User: How does an antibody grip a surface where acidic and basic side chains surround a few hydrophobic ones? The target is a DUF3906 domain-containing protein from Bacillaceae, and the binder is an Fv.

Target: MAYLYRFSVQLEEKEISAVILAENDEAAFRQLDVELEKFYLKEPGVQEVALREKKRAAKTAGYIFDEDEKGW

Starting design: VH: QVQLVQSGAEVKKPGSSVKVSCKASGYTFTDFLIHWVRQAPGQGLEWIGVIGIKRGVTAYNQKFKGRATITADKSTSTAYMELSSLRSEDTAVYYCARTDLDDDGSTNFLGVWGQGTLVTVSS VL: QIQLTQSPSSLSASVGDRVTITCSASSSVDYIYWYQQKPGKAPKAWIYKTSTLASGVPSRFSGSGSGTDYTLTISSLQPEDFATYYCQQNDSLPLTFGGGTKVEIK

Predicted complex (target, then binder):
Amino acid sequence: MAYLYRFSVQLEEKEISAVILAENDEAAFRQLDVELEKFYLKEPGVQEVALREKKRAAKTAGYIFDEDEKGW
Amino acid sequence: QVQLVQSGAEVKKPGSSVKVSCKASGYTFTDFLIHWVRQAPGQGLEWIGVIGIKRGVTAYNQKFKGRATITADKSTSTAYMELSSLRSEDTAVYYCARTDLDDDGSTNFLGVWGQGTLVTVSS
Amino acid sequence: QIQLTQSPSSLSASVGDRVTITCSASSSVDYIYWYQQKPGKAPKAWIYKTSTLASGVPSRFSGSGSGTDYTLTISSLQPEDFATYYCQQNDSLPLTFGGGTKVEIK
Repeated sequence: MAYLYRFSVQLEEKEISAVILAENDEAAFRQLDVELEKFYLKEPGVQEVALREKKRAAKTAGYIFDEDEKGW
Repeated sequence: QVQLVQSGAEVKKPGSSVKVSCKASGYTFTDFLIHWVRQAPGQGLEWIGVIGIKRGVTAYNQKFKGRATITADKSTSTAYMELSSLRSEDTAVYYCARTDLDDDGSTNFLGVWGQGTLVTVSS
Repeated sequence: QIQLTQSPSSLSASVGDRVTITCSASSSVDYIYWYQQKPGKAPKAWIYKTSTLASGVPSRFSGSGSGTDYTLTISSLQPEDFATYYCQQNDSLPLTFGGGTKVEIK
């Protein structure tokens, strides 16, 4: 019983997305911290973290990100 | 004993903001999530959002995007929900609820509820 | 978002009756959670993960189902069971509840 979680993370100068596989919401929130620390060699300036979506990750699952912004 | 005690009822004008508090006791505040749910008079339950206490990770019902802000103060074991730009349809009882752990450690259940805070929006 | 449709919206029953409430999801979910609410009170956690009774819930309550179709059953209705029952899913955001089923005295 796992879920894919999609987060948006507002840094000082940009917004990034993170996708986390976890069994529950609490585990997903904890793992996000772990993955951010792994990805960035220095502490990033995290201003806001929001969970945007989650869905079941049965046998196959995924998220599509459309990075084609409209100037915002 | 695990307990969530909410702030008292409020009467607000349209266009103003309200901030409801939820004081937790009887457990380690940072170990669980706090959800906010509202119920308009005679109506069902509507989820507003959730906060993970340790880092302040939030999720919101998109219906409330831009108007709802959920925060927590670890030093006082208190969660807050602020709703801005109030309208008459925001009249409701607002509940905080803590997740519970089931036998496999998952947290998908609102096991402990506050007593509710009536917010009335009238001109 | 996943919509939950409860049926019936209300029912009248006598003490001792068998009562069944349904909850239908607009798409498949892993589990349904149930809450009991009495007038003027906060909801109480009642059944979690479809079929597991919360602490203190009488054994006359049961839950079952899978996929999109779930039920809460009271085998022999008691006076303290007259309340509104809500189902809830947490498979996707937003977290959603059914519209409720009010169980009333006939």

Model: It has to cover the hydrophobic groups while offering partners to the charges it takes out of water, here across both helix and strand. All structures and outcomes that follow are computed predictions, and real binding may differ. Binder residues carry VH or VL, and target residues have no chain label. Numbering is sequential along each chain and follows no antibody scheme.

User: VL S28, in CDR-L1, hydrogen bonds to target R56 through both side chain and backbone. Is binding predicted to improve with VL S28Q?

Model: Yes, it is. Glutamine gives up those hydrogen bonds and lies against R56, so contact along the arginine may be worth more here. VL S28Q enters the working design.

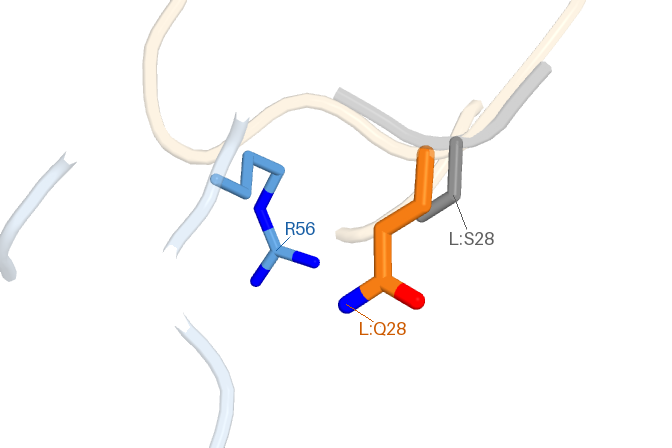
VL S28Q beside target R56, with the old side chain gray, the new one orange and the target blue. Only one of the repeated predictions is pictured each time, with dashes for its possible hydrogen bonds; only those that persist from model to model count as bonds in the text.

User: VH T107, in CDR-H3, rests against target E26. Where does VH T107Q land relative to the working design?

Model: Below it, in the prediction. Glutamine still meets E26, while VL N90 loses a hydrogen bond to K54. The longer side chain may fit less easily, but the contacts give no clear cause. Threonine stays.

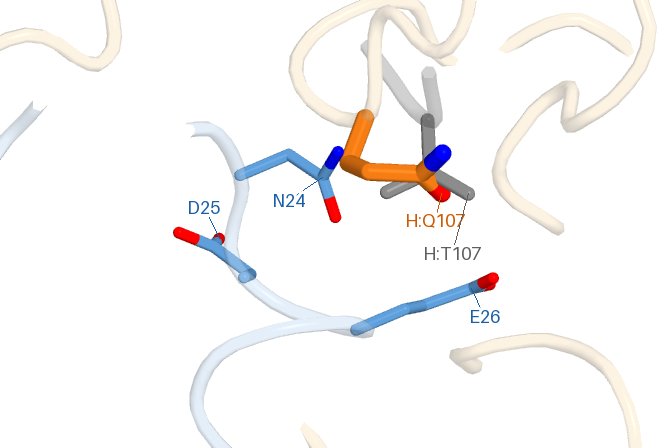
VH T107Q with target N24, D25 and E26.

User: VL L93, in CDR-L3, sits against target strand residues L51 and E53. Which way does binding move with VL L93V?

Model: Predicted binding moves downward. Valine keeps L51 but no longer reaches E53, and VL N90 again loses a hydrogen bond to K54. Leucine's extra length probably helps it span the strand, and it stays.

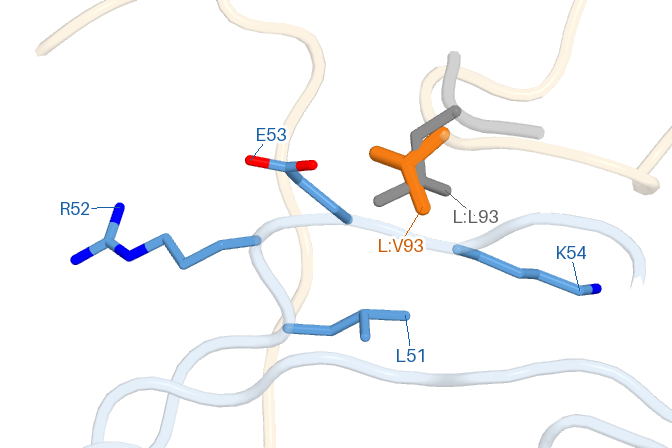
VL L93V with target L51, R52, E53 and K54.

User: VH L101, in CDR-H3, only grazes target E26. Is VH L101N an upgrade or a downgrade?

Model: Neither; the prediction is a sideways move. Asparagine is just as marginal, which suggests that this position contributes little. VH T107 gains contact with N24, and the VL N90 bond to K54 goes again, so that loss alone is a weak explanation for the earlier setbacks. The edit is not kept.

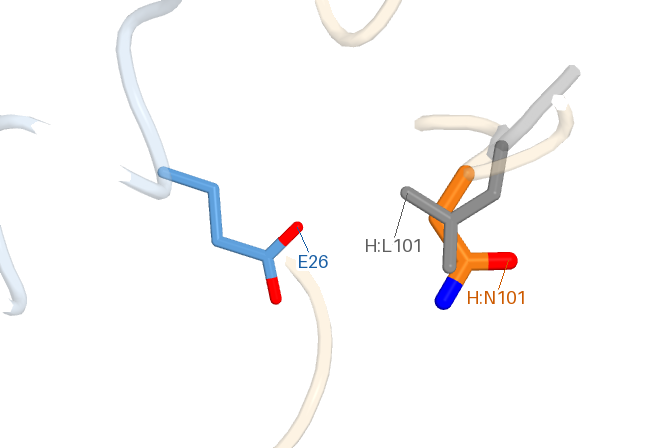
VH L101N near target E26.

User: VH T58, in CDR-H2, pairs its backbone with those of target V49 and L51. Does the VH T58W variant hold on as well?

Model: No, it is predicted to hold less well. The pairing survives, and tryptophan adds contact with E48 and A50 and a hydrogen bond to the V49 backbone. However, VL L93 loses E53, so the bulky ring may shift the fit elsewhere. Threonine remains.

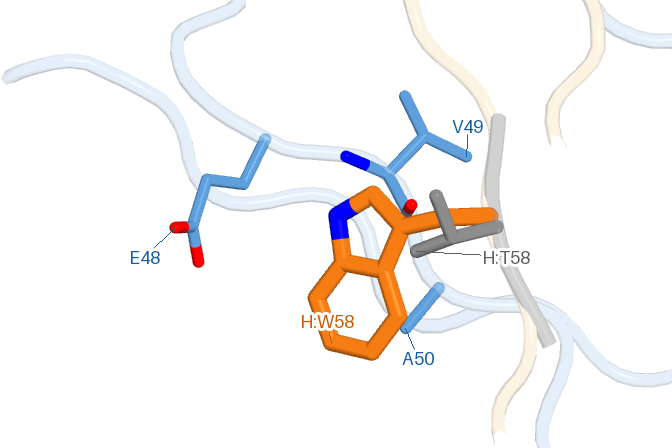
VH T58W with target E48, V49 and A50.

User: VH R55, also in CDR-H2, forms a salt bridge with target D33 and touches V49. Does the binder do better with VH R55F?

Model: No, its predicted binding is worse. The ring lies against F29, R30 and D33 on the helix but cannot pair with a charge. That packing apparently fails to repay the lost salt bridge, so arginine stays.

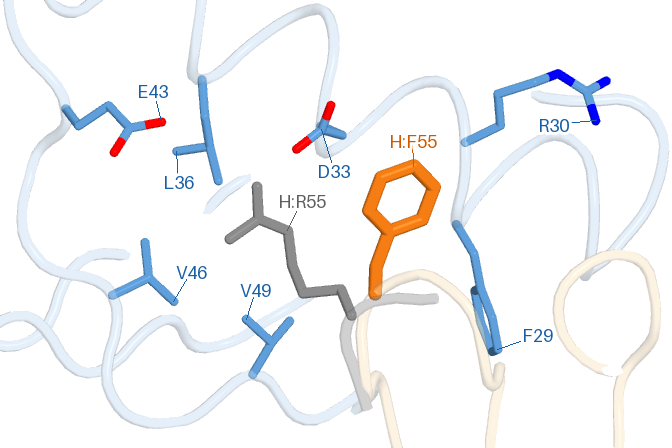
VH R55F with target residues including F29, R30, D33 and V49.

User: VH S106, in CDR-H3, lightly brushes target N24. Where does VH S106L rank against the working design?

Model: It is predicted to fall below it. Leucine contacts E26, and its backbone hydrogen bonds to N24, gains that do not explain the decline. One possibility is that a hydrophobic group keeps water from the glutamate. Serine is retained.

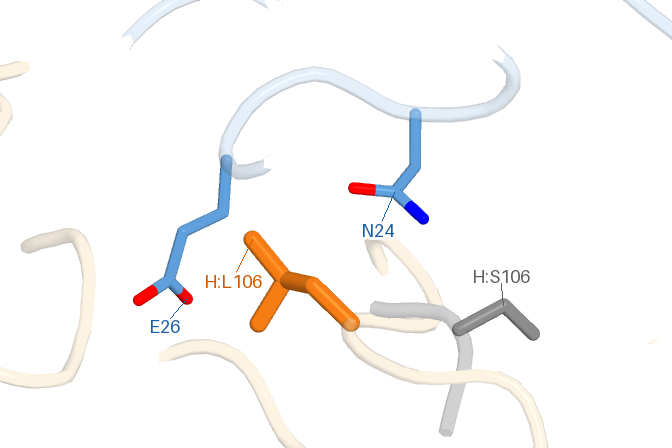
VH S106L with target N24 and E26.

User: VH T99, in CDR-H3, hydrogen bonds to target E26. In which direction, if any, does VH T99D move binding?

Model: Sharply downward, by prediction. The variant cannot be placed reliably on the target, so its contacts are unknown. A likely cause is that aspartate replaces a hydrogen bond donor with a negative charge beside another negative charge. Threonine stays.

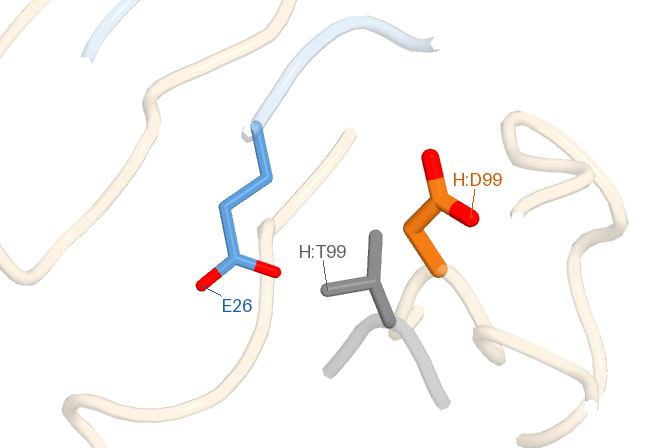
VH T99D with target E26.

User: VH G52, in CDR-H2, makes only glancing contact with target F29. Is VH G52N a step up or down?

Model: A predicted step down. Asparagine presses against F29 and VH V57 gains A50, but VH L33 loses E26, VH R55 loses V49, and VL N90 loses its hydrogen bond to D25. Adding a side chain here seems to unsettle the surrounding fit, so glycine remains.

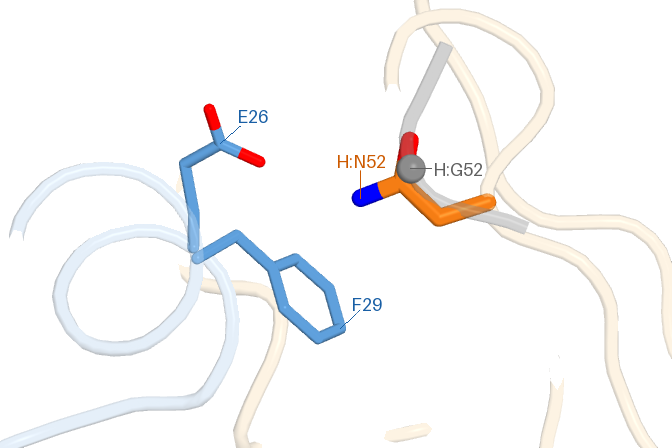
VH G52N with target E26 and F29.

User: VL L95, in CDR-L3, has no consistent contact with the target. Does the VL L95Y variant hold on as well as the working design?

Model: Yes, and it is predicted to hold far better. Tyrosine lies against K54 and hydrogen bonds to both D25 and K54, replacing the bonds from the VL N90 side chain. VH N108 also gains a hydrogen bond to the D25 backbone. The ring probably fills a gap while its hydroxyl, which can both donate and accept, links helix and strand. VL L95Y joins the working design.

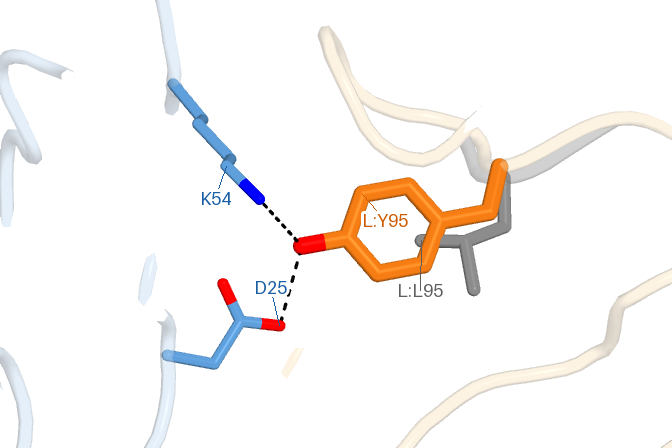
VL L95Y with target D25 and K54.

User: VL D91, in CDR-L3, touches target Y3 and R56, with a hydrogen bond to the first and a salt bridge to the second. Is binding better with VL D91T?

Model: No, it is predicted to be about the same. Threonine keeps only the packing against R56. VL D30 gains contact with Y3, while VH N108 loses its bond to D25. Since VL D30 also pairs with R56, a second acid may be dispensable. The working design is unchanged.

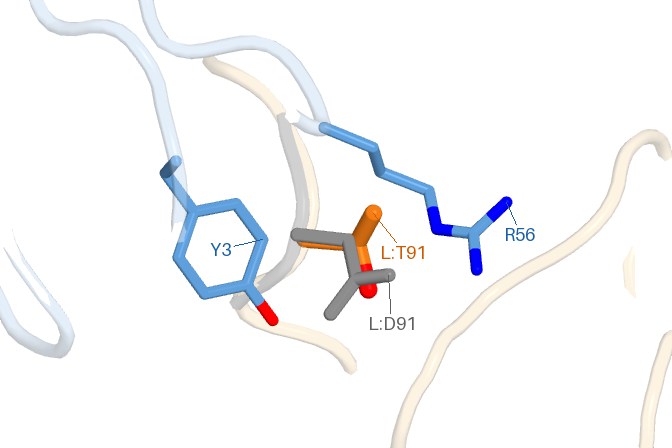
VL D91T with target Y3 and R56.

User: VH N108, in CDR-H3, touches target D25 and hydrogen bonds to its backbone. Where does VH N108E land?

Model: On par with the working design, as modelled. Glutamate keeps the backbone bond, touches N24 and forms a salt bridge with K54, but it also sits near the negative D25. Attraction and repulsion plausibly cancel. Asparagine stays.

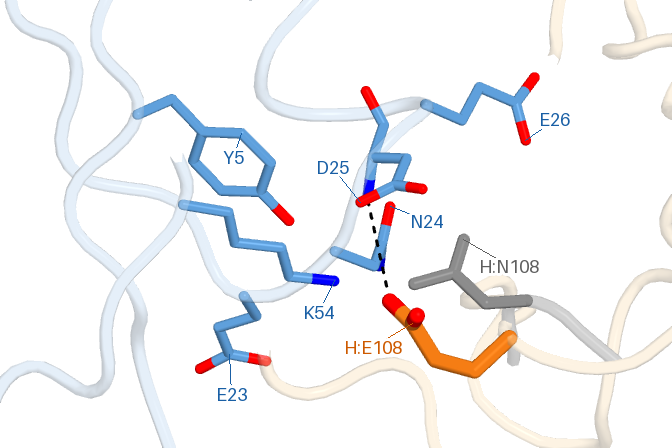
VH N108E with target residues including N24, D25 and K54.

User: VH L33, in CDR-H1, lies against target helix residues D25, E26 and F29. Which way does VH L33A take binding?

Model: Upward: predicted binding improves. Alanine still touches F29, and its backbone now hydrogen bonds to E26. Two hydrogen bonds go, from VH N108 to D25 and from VL D30 to Y3. Removing hydrophobic bulk beside two acids may let E26 reach the backbone, outweighing those losses. VH L33A is carried forward.

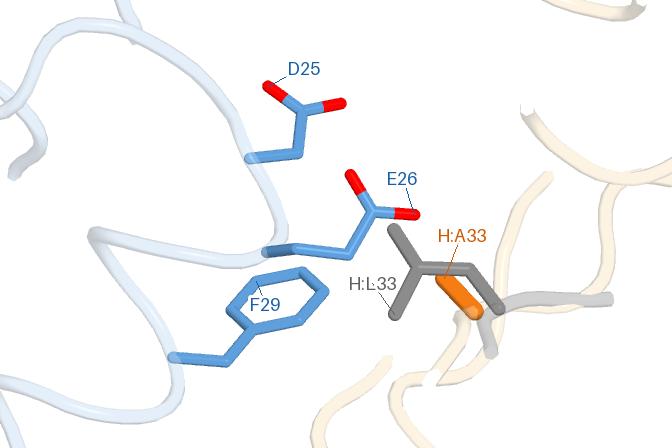
VH L33A with target D25, E26 and F29.

User: VL D91 still has its hydrogen bond to target Y3 and its salt bridge to R56. Does the VL D91S variant keep the same grip?

Model: Yes, it is expected to hold about as well. Serine only skims Y3, K54 and K55, while VL D30 gains packing and a hydrogen bond with Y3. As with threonine, that nearby acid appears to compensate. The edit is not adopted.

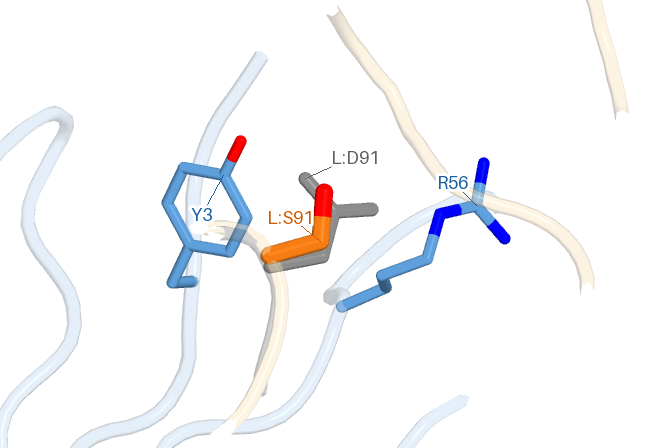
VL D91S with target Y3 and R56.

User: VH R55 still pairs with target D33 and touches V49. Does binding improve with VH R55Y?

Model: No, it is predicted to be far worse. Like phenylalanine, tyrosine meets F29, R30 and D33 without a salt bridge, although VL D30 regains its bond to Y3. Both results suggest that the positive charge matters. The working design differs between them, so the larger drop cannot be pinned on the hydroxyl. Arginine stays.

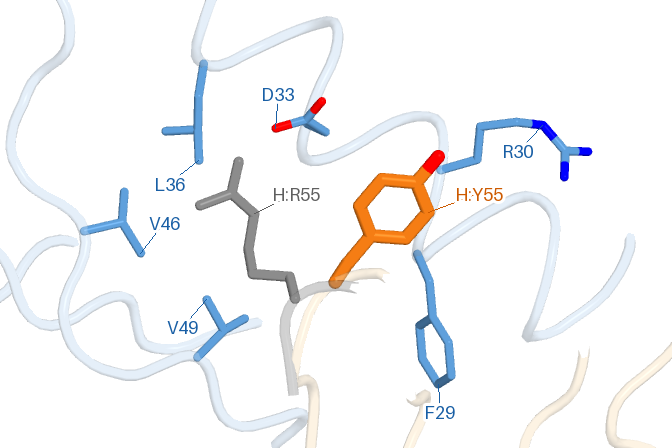
VH R55Y with target residues including F29, R30, D33 and V49.

User: VL S92, in CDR-L3, scarcely reaches target K54. Is VL S92Y an upgrade or a downgrade?

Model: Neither, according to the prediction. Tyrosine rests on K55 and R56, and VL L93 gains contact with K54, but VL D91 loses its salt bridge to R56. The changes may offset each other or simply matter little. Serine remains.

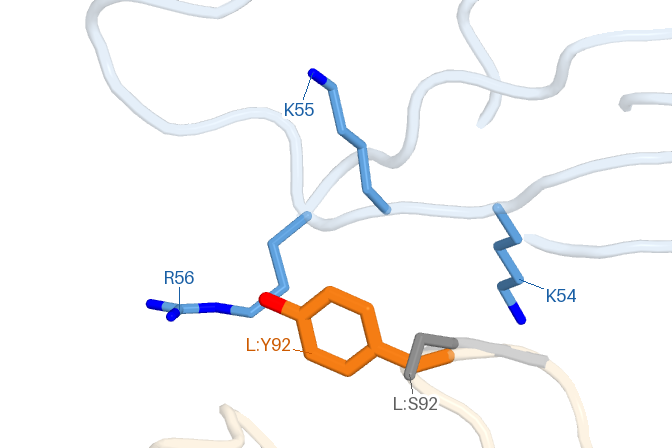
VL S92Y with target K54, K55 and R56.

User: Which design comes out best overall?

Model: The one carrying VL S28Q, VL L95Y and VH L33A. Its predicted binding is far better than the starting design's, and its interface is modelled with confidence.

Final design: VH: QVQLVQSGAEVKKPGSSVKVSCKASGYTFTDFAIHWVRQAPGQGLEWIGVIGIKRGVTAYNQKFKGRATITADKSTSTAYMELSSLRSEDTAVYYCARTDLDDDGSTNFLGVWGQGTLVTVSS VL: QIQLTQSPSSLSASVGDRVTITCSASSQVDYIYWYQQKPGKAPKAWIYKTSTLASGVPSRFSGSGSGTDYTLTISSLQPEDFATYYCQQNDSLPYTFGGGTKVEIK

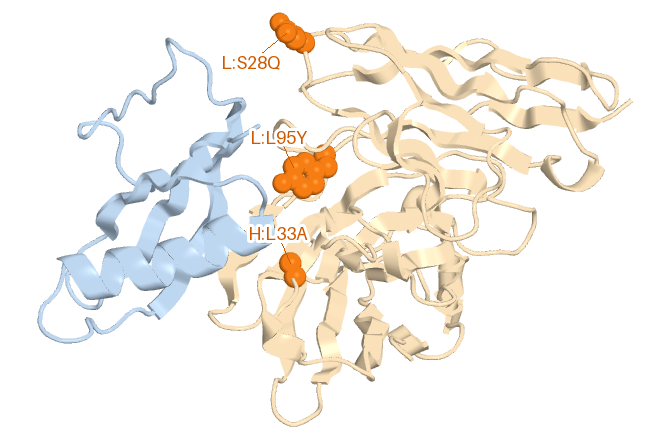
The whole final complex, with the target pale blue, the binder pale orange and the side chains that differ from the start as orange spheres.

User: What does this target want from a binder?

Model: Along the helix, the predictions favor a partner for each acid: arginine at VH 55 for D33, a neutral hydrogen bond donor such as VH T99 for E26, and tyrosine at VL 95 to link D25 with K54 on the strand. They also favor small residues near F29, with alanine at VH 33 and glycine at VH 52.

Along the strands, the favored design pairs the VH T58 backbone with V49 and L51. VH V57 covers F7, F29 and V49, while VH A59 and VL L93 cover L51. R56 is met by glutamine at VL 28 and aspartate at VL 30. VL 91, VL 92, VH 101 and VH 108 tolerate the replacements tried, without clear benefit.

The predictions argue most strongly against an acid at VH 99 and an aromatic ring in place of VH R55. They also disfavor shortening VL L93 and the larger side chains tried at VH 52, 58, 106 and 107. On this surface, extra contact often fails to help unless size and charge also suit the neighboring target residues.